The target is a Bacillus protein annotated as a 3'-5' exonuclease, or possibly one domain of it. Its binding site is mostly loops, where an exposed histidine and asparagine lie between an acidic patch and the N-terminal segment.

Target sequence: MELFKGKVVCPMCHGNGLIFKAKIKNEETILYICDECDATWERDNAIRISNFIELSSVLKKSNSVYSDILNLGYDWYNE

Starting antibody Fv: VH: DVQLVESGGGLVQPGGSRKLSCAASGFTSKVVGDHWVRQAPEKGLEWVAYISRKGKRKYYADTVKGRFTISRDNPKNTLFLQMTSLRSEDTAMYYCARSLRRDDVSHGGMEVWGAGTTVTVSS VL: DIQLTQSPASLAVSLGQRVTISCRASESVIFLGYDSLQWYQQKPGQPPKLLIYAASNLESGVPARFSGSGSGTDFSLNIHPVEEDDIAMYFCQQHHGESYTFGGGTKLEIK

Modelled complex:
Amino acid sequence: MELFKGKVVCPMCHGNGLIFKAKIKNEETILYICDECDATWERDNAIRISNFIELSSVLKKSNSVYSDILNLGYDWYNE
Amino acid sequence: DVQLVESGGGLVQPGGSRKLSCAASGFTSKVVGDHWVRQAPEKGLEWVAYISRKGKRKYYADTVKGRFTISRDNPKNTLFLQMTSLRSEDTAMYYCARSLRRDDVSHGGMEVWGAGTTVTVSS
Amino acid sequence: DIQLTQSPASLAVSLGQRVTISCRASESVIFLGYDSLQWYQQKPGQPPKLLIYAASNLESGVPARFSGSGSGTDFSLNIHPVEEDDIAMYFCQQHHGESYTFGGGTKLEIK
């Protein structure tokens, strides 16, 4: 996992996206989402090229839309 | 198939301003970000600026910081370079270029290039 | 910024010969577990075209006579056998942090 000023960079974007912690409104599930390419991970210890998921697929499964995503911040790695 | 077409070049006096545009078409690969790259006559390539897909990150070469602004209009699939305080050293062919996720990942390269538009700064 | 130094600045070779173009980085270009170093070809009057990504991977549609090698700070582009269509400028490029850098270029001509 690569960091830029304590924030996790997205491996799918060659480091030009940052990964924020998120949840879908009215759900308990925590997600980790690239703010540029929407690559998504369900675990904070598995941010790798091999195990990303498309945010659109996650939203379809939960019958949610992009506006239902709550941004919980970028500093989650240091918590 | 992604295509990039630049426009807005031409002759401008030192100290002047010019805005370049780059129209993109095609949707076969996921965009990571876009660049302006310039090439002075008989010279090599010089990276000028980068803007990420959603515009959250913008980077500039030291030679243009404070004078050039990169921007994008995603609904129109268009990239811009606003140039101000132009100098004779800014005379070049200006290319737009696009970085893509190929096979799910970007490797930091520029996969698609336009044909370029020429800016000439001359009194 | 990471500086990229290419050598030679120019060369002329006979058809069928092997060409090796060098790119040296002032610092390691390893990022995200691999060498983030690309090679481009620019034919006269044309925009650049990506040939090699991540040091050694051929871009789709690039002939197998092109190859890339090296790691860390020292990289090479190889062309064998050289064909007339290979008359061009060749550039290496890296991305690290907030900066993209090109090498100075190498001009290839046929004798």

Numbering is sequential along each chain, and binder residues are labelled heavy or light. Initially, CDR-H2 meets target N16 and the acidic D35, E36 and D38, CDR-H3 covers target M12, and the light chain surrounds target H14. All structures and binding changes here come from a model's predictions of each interface, not from measurement.

## Variant 1: heavy S106P, light S36N

Heavy S106 in CDR-H3 shares a backbone hydrogen bond with target M12 and touches C13, while light S36 in CDR-L1 hydrogen-bonds to target H14. The binder bearing both edits is predicted to fall far short of the running best, the starting design. No reliable pose emerges. Proline may distort the loop, or asparagine may crowd the histidine.

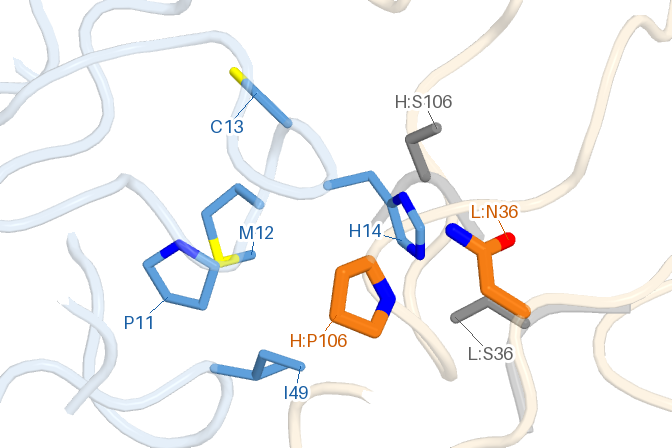
Heavy S106P and light S36N are overlaid on the earlier pose near target M12, C13 and H14, with old side chains gray, new ones orange and target residues blue. Here and below, any dashes link polar atoms that lie close in one sampled model; a bond that most other predictions lack is treated as absent in the text.

## Variant 2: heavy Y50R

Heavy Y50 in CDR-H2 rests against target N16 and hydrogen-bonds to it. The Y50R form is predicted to grip the target far less tightly. Its placement is uncertain, but a charged group may be hard to accommodate against this neutral amide.

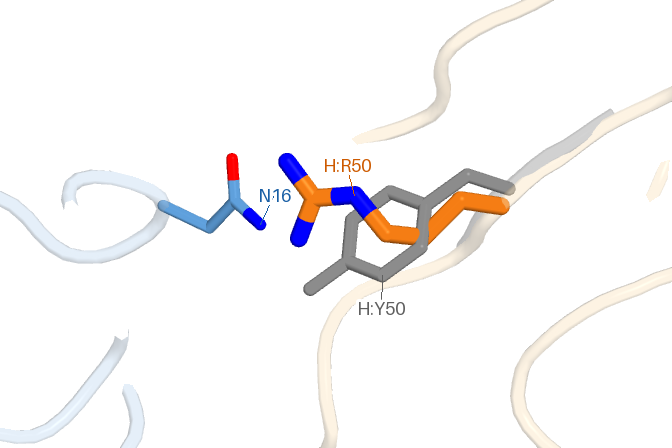
Heavy Y50R is overlaid on the earlier pose beside target N16.

## Variant 3: heavy D104N, light L32M

Heavy D104 in CDR-H3 touches target F52, and light L32 in CDR-L1 touches target E2 and P11. Once both edits are in the sequence, predicted affinity is lower. The new contacts cannot be read reliably. Either the lost charge or methionine's longer, more flexible side chain could be responsible.

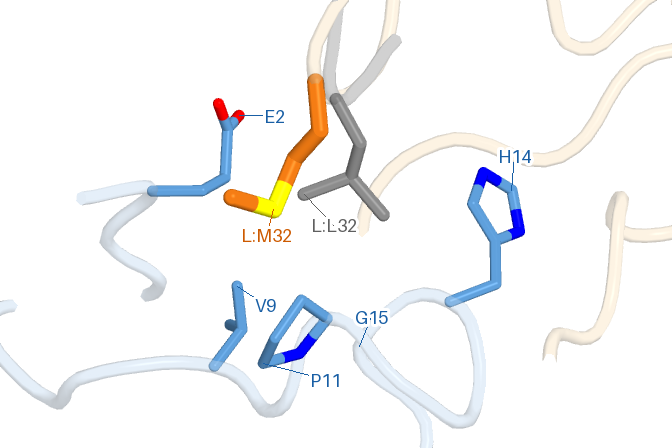
Light L32M appears near target E2, P11 and H14.

## Variant 4: heavy R101S, heavy G108Y

In CDR-H3, heavy R101 lies against target M12 and C37 and forms a salt bridge with E54, while heavy G108 only grazes target H14. If these edits are made, the binder is expected to bind far worse. The model finds no convincing arrangement. Serine cannot replace arginine's reach or charge, and tyrosine may not fit where glycine sits.

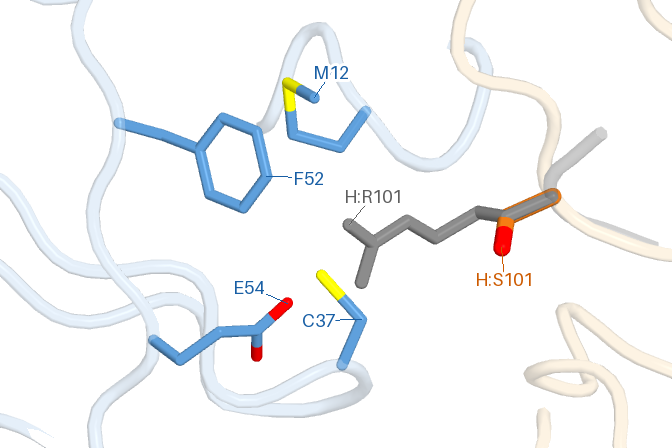
Heavy R101S is overlaid on the earlier pose among target M12, C37, F52 and E54.

## Variant 5: heavy Y50M, heavy R53Q

In CDR-H2, heavy Y50 hydrogen-bonds to target N16, and heavy R53 to the backbone of target E36. As a variant of the running best, this pair is a stronger predicted binder, and both edits carry forward.

Heavy M50 still touches target N16, and heavy Q53 bonds to target E36 through its own backbone. Heavy V32 gains contact with target H14 and a backbone bond to N16, while heavy R101 reaches target F52. Heavy D104, V105 and S106 lose their respective links to target F52, I49 and M12. Neutral, flexible methionine may let the loops resettle, though neither edit can be credited alone.

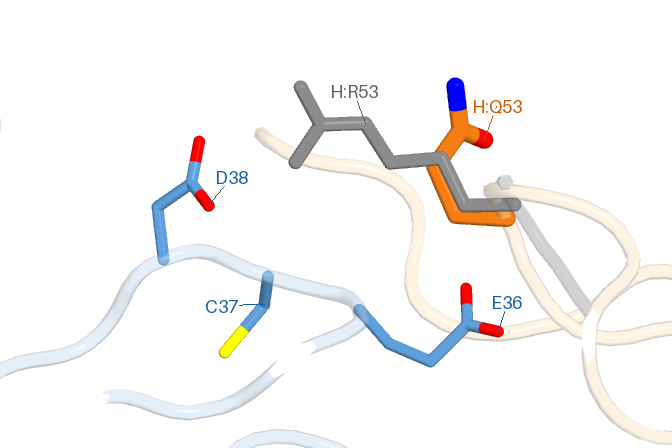
Heavy R53Q appears beside target E36, C37 and D38.

## Variant 6: heavy S52Y, heavy G108E

Heavy S52 in CDR-H2 hydrogen-bonds to target E36, and the backbone of heavy G108 now bonds to target H14. This variant is modelled as binding far less strongly than the running best. It has no dependable pose. Both edits enlarge small residues close to the target, so crowding is plausible.

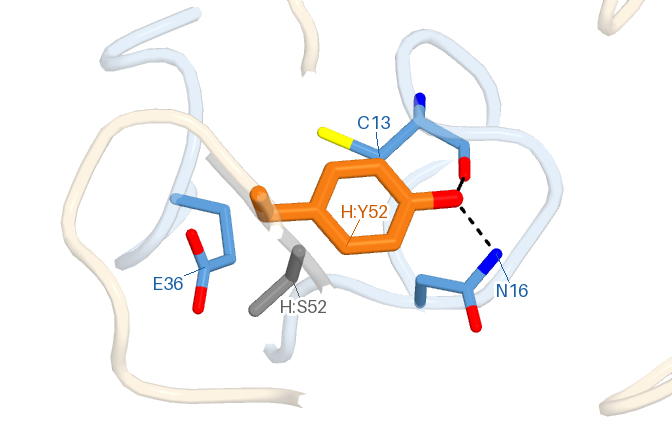
Heavy S52Y appears with target C13, N16 and E36.

## Variant 7: heavy G55D, heavy G108F

Heavy G55 in CDR-H2 brushes target E36, while heavy G108 makes its backbone bond to target H14. The binder bearing both replacements is predicted to underperform the running best by a wide margin. Its contacts are unresolved. Aspartate may repel the acidic patch, and phenylalanine may obstruct the approach to the histidine.

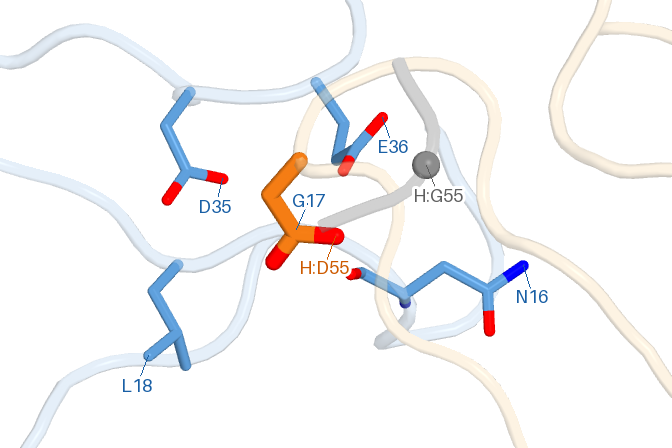
Heavy G55D is overlaid on the earlier pose near target D35 and E36.

## Variant 8: light L32K

Light L32 now nestles among target E2, V9, P11 and H14. The L32K form is expected to hold the target much less tightly. The model cannot place it with confidence. Although lysine could pair with target E2, burying its charge beside valine and proline probably costs more than that pairing returns.

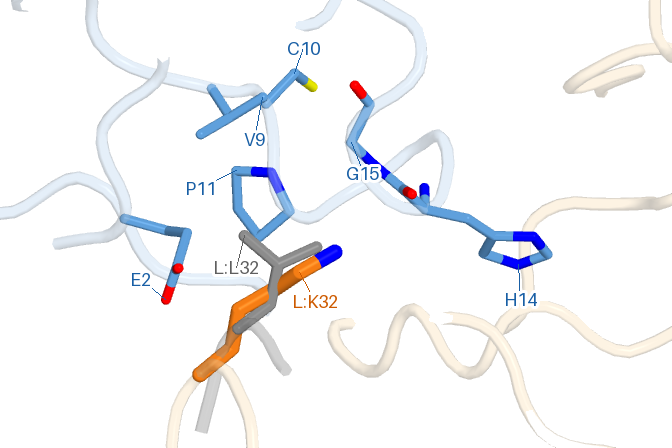
Light L32K is overlaid on the earlier pose among target E2, V9, P11 and H14.

## Variant 9: heavy K56R

Heavy K56 in CDR-H2 lies along target D35 and E36, bonding to the latter through its backbone. With K56R in the sequence, predicted affinity is about unchanged, and the edit is not kept. Arginine preserves those contacts and adds a hydrogen bond to the backbone of target D35. Either long, positive side chain seems adequate.

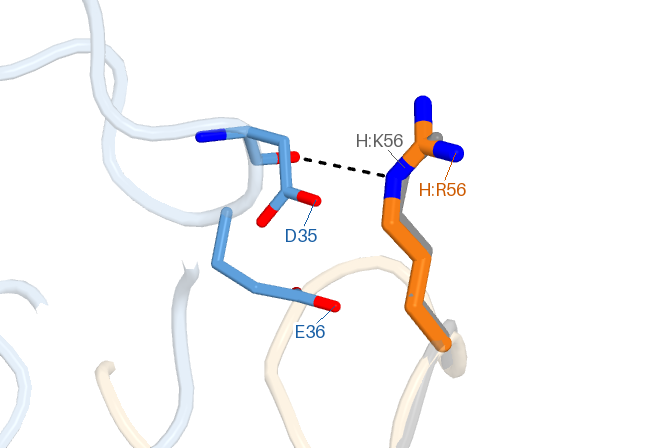
Heavy K56R appears beside target D35 and E36.

## Variant 10: light L32V

This edit shortens light L32, which contacts target E2, V9, P11 and H14. If it is made, the binder is predicted to bind better, so it joins the running best.

Valine gives up target V9, keeps the other contacts and adds a backbone hydrogen bond to target E2. Heavy S106 also gains a bond to the backbone of target P11, and light F31 settles against target H14. A compact nonpolar side chain may let the loop approach more closely.

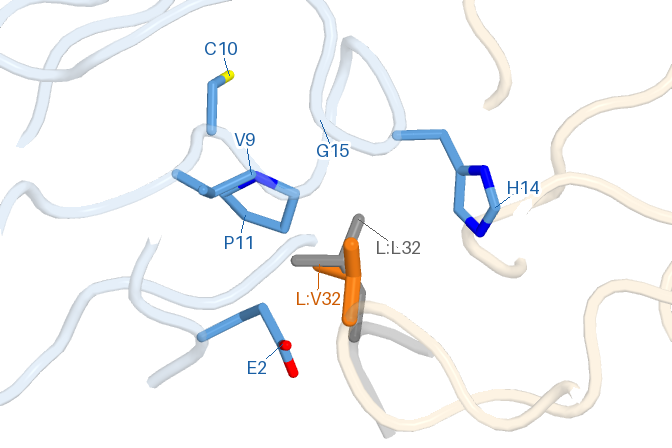
Light L32V appears among target E2, V9, P11 and H14.

## Variant 11: heavy S52H

Heavy S52 sits against target E36 and hydrogen-bonds to it. As a variant of the running best, S52H is a far weaker predicted binder. No trustworthy pose results. Together with the earlier tyrosine variant, this suggests a space that suits a small hydroxyl-bearing residue but cannot hold a ring.

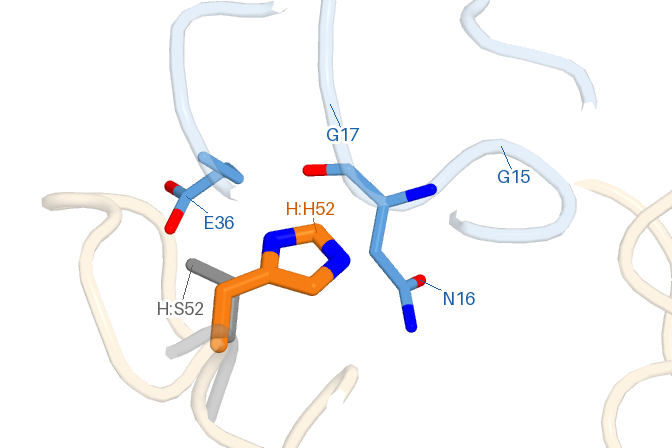
Heavy S52H is overlaid on the earlier pose near target N16 and E36.

## Variant 12: light F31L, light G97F

Light F31 in CDR-L1 touches target E2, H14 and G15, with a backbone bond to H14. Light G97 in CDR-L3 has no consistent contact. The variant is computed to bind more strongly than the running best, and both edits are kept.

Light L31 retains only the packing against target E2 and H14, while light F97 spreads across target E2, L3 and F4. Covering this partly hydrophobic segment plausibly explains the gain, though the edits are not tested separately.

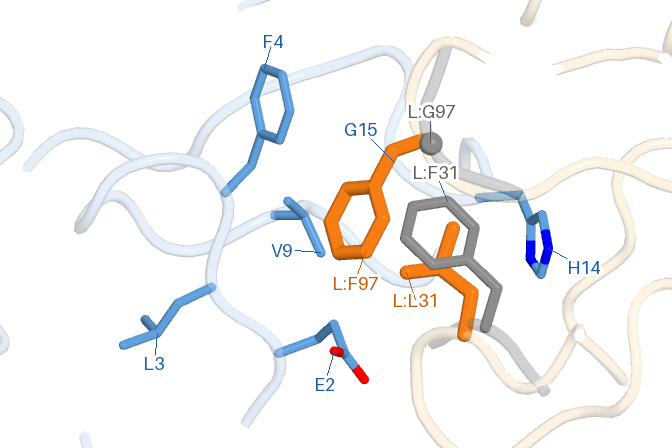
Light F31L and light G97F appear with target E2, L3, F4 and H14.

## Variant 13: heavy Y59F, heavy S106H

Heavy Y59 in CDR-H2 skims target F4, while heavy S106 hydrogen-bonds to target H14 and the backbone of P11. The binder bearing these edits is predicted to trail far behind the running best.

Heavy H106 keeps the bond to target P11 and touches H14 without bonding to it. Heavy F59 grazes target N16, whose backbone gains a bond from heavy R57. The lost histidine bond may matter, but these modest shifts do not fully explain so large a drop.

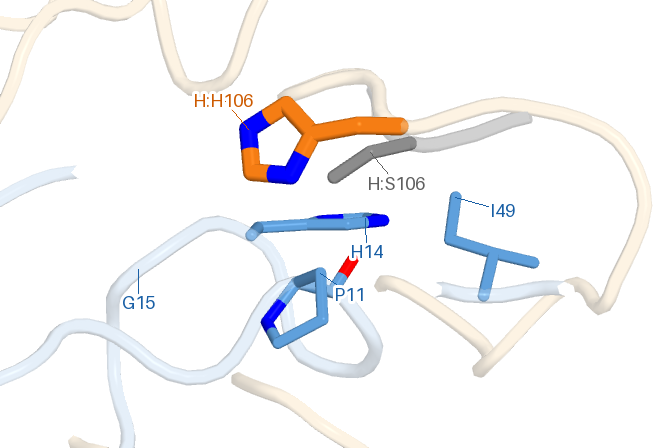
Heavy S106H appears near target P11 and H14.

## Variant 14: heavy K54V, light F97V

Heavy K54 in CDR-H2 contacts target E36 and forms a salt bridge with D38, while light F97 covers target E2, L3 and F4. The double-valine form is predicted to grip far less tightly.

Heavy V54 keeps its contacts with target E36 but loses the bridge, light V97 reaches only target F4, and heavy K56 stops packing against target E36. Lost charge pairing and reduced coverage may both contribute.

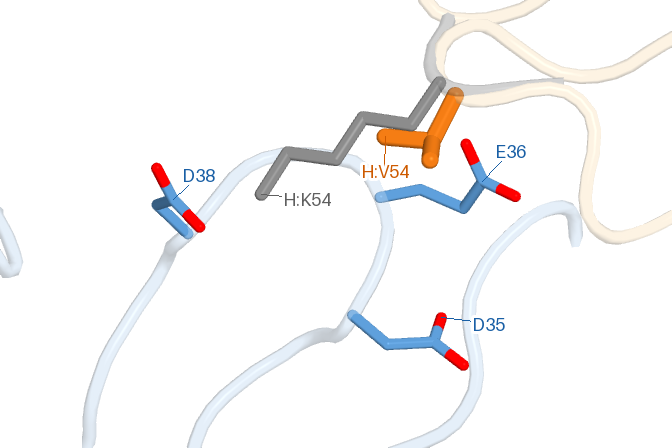
Heavy K54V appears beside target D35, E36 and D38.

## Variant 15: heavy R57K

Heavy R57 in CDR-H2 leans on target L18 and forms salt bridges with D35 and E36. Once R57K is in place, predicted affinity is lower. Lysine loses these contacts and touches target N16 instead. Charge alone appears insufficient, probably because arginine's broad guanidinium group can span both carboxylates.

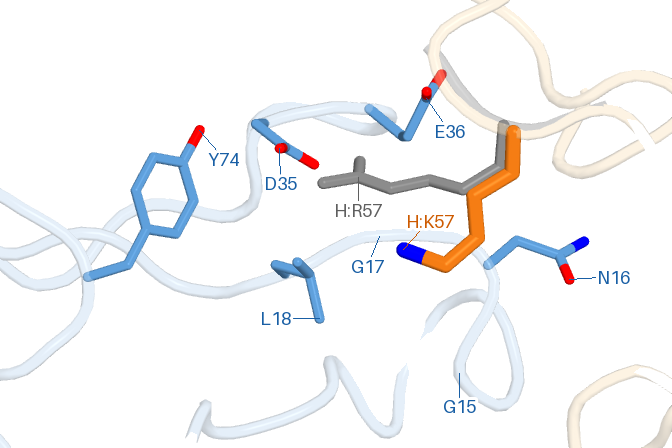
Heavy R57K appears with target N16, L18, D35 and E36.

## Variant 16: heavy R57S, light F97Y

Heavy R57 bridges target D35 and E36, and light F97 lies across target E2, L3 and F4. If both edits are made, the binder is expected to bind far worse.

Heavy S57 bonds only to the backbone of target N16. Light Y97 touches target E2 and F4 and hydrogen-bonds to E2 and the backbone of L3. Heavy V32 and light V32 lose their backbone bonds to target N16 and E2, respectively. Given the previous variant, the missing salt bridges are a likely cause, though tyrosine may contribute.

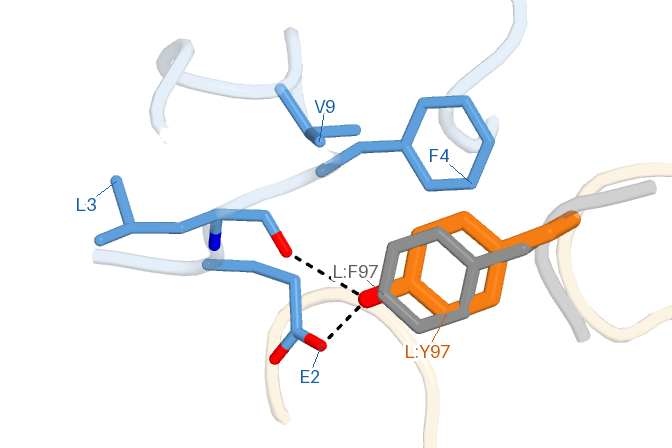
Light F97Y appears beside target E2, L3 and F4.

## What this target wants

The overall best design is variant 12, carrying heavy Y50M and R53Q with light F31L, L32V and G97F. It is predicted to bind far better than the start, with moderate confidence in the modelled interface.

Final sequence: VH: DVQLVESGGGLVQPGGSRKLSCAASGFTSKVVGDHWVRQAPEKGLEWVAMISQKGKRKYYADTVKGRFTISRDNPKNTLFLQMTSLRSEDTAMYYCARSLRRDDVSHGGMEVWGAGTTVTVSS VL: DIQLTQSPASLAVSLGQRVTISCRASESVILVGYDSLQWYQQKPGQPPKLLIYAASNLESGVPARFSGSGSGTDFSLNIHPVEEDDIAMYFCQQHHFESYTFGGGTKLEIK

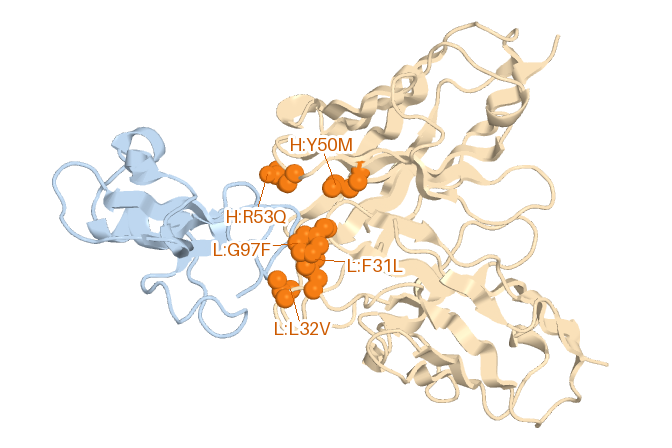
The whole final complex shows the target in pale blue and the binder in pale orange, with side chains that differ from the start as orange spheres.

At the target's acidic patch, the predictions favor a positive CDR-H2: arginine at heavy 57, lysine or arginine at heavy 56 and probably lysine at heavy 54, around a small serine at heavy 52. Beside target N16, they favor neutral methionine at heavy 50, tested together with glutamine at heavy 53.

Along the target's N-terminal stretch, they favor compact, nonpolar valine at light 32, and phenylalanine at light 97 paired with leucine at light 31. Evidence from paired edits also supports keeping heavy R101 against target E54, and small residues at heavy 106, heavy 108 and light 36 around target H14.

The predictions argue against positive charge at heavy 50 or light 32, bulk at heavy 52 and probably heavy 108, and edits that sacrifice the salt bridges.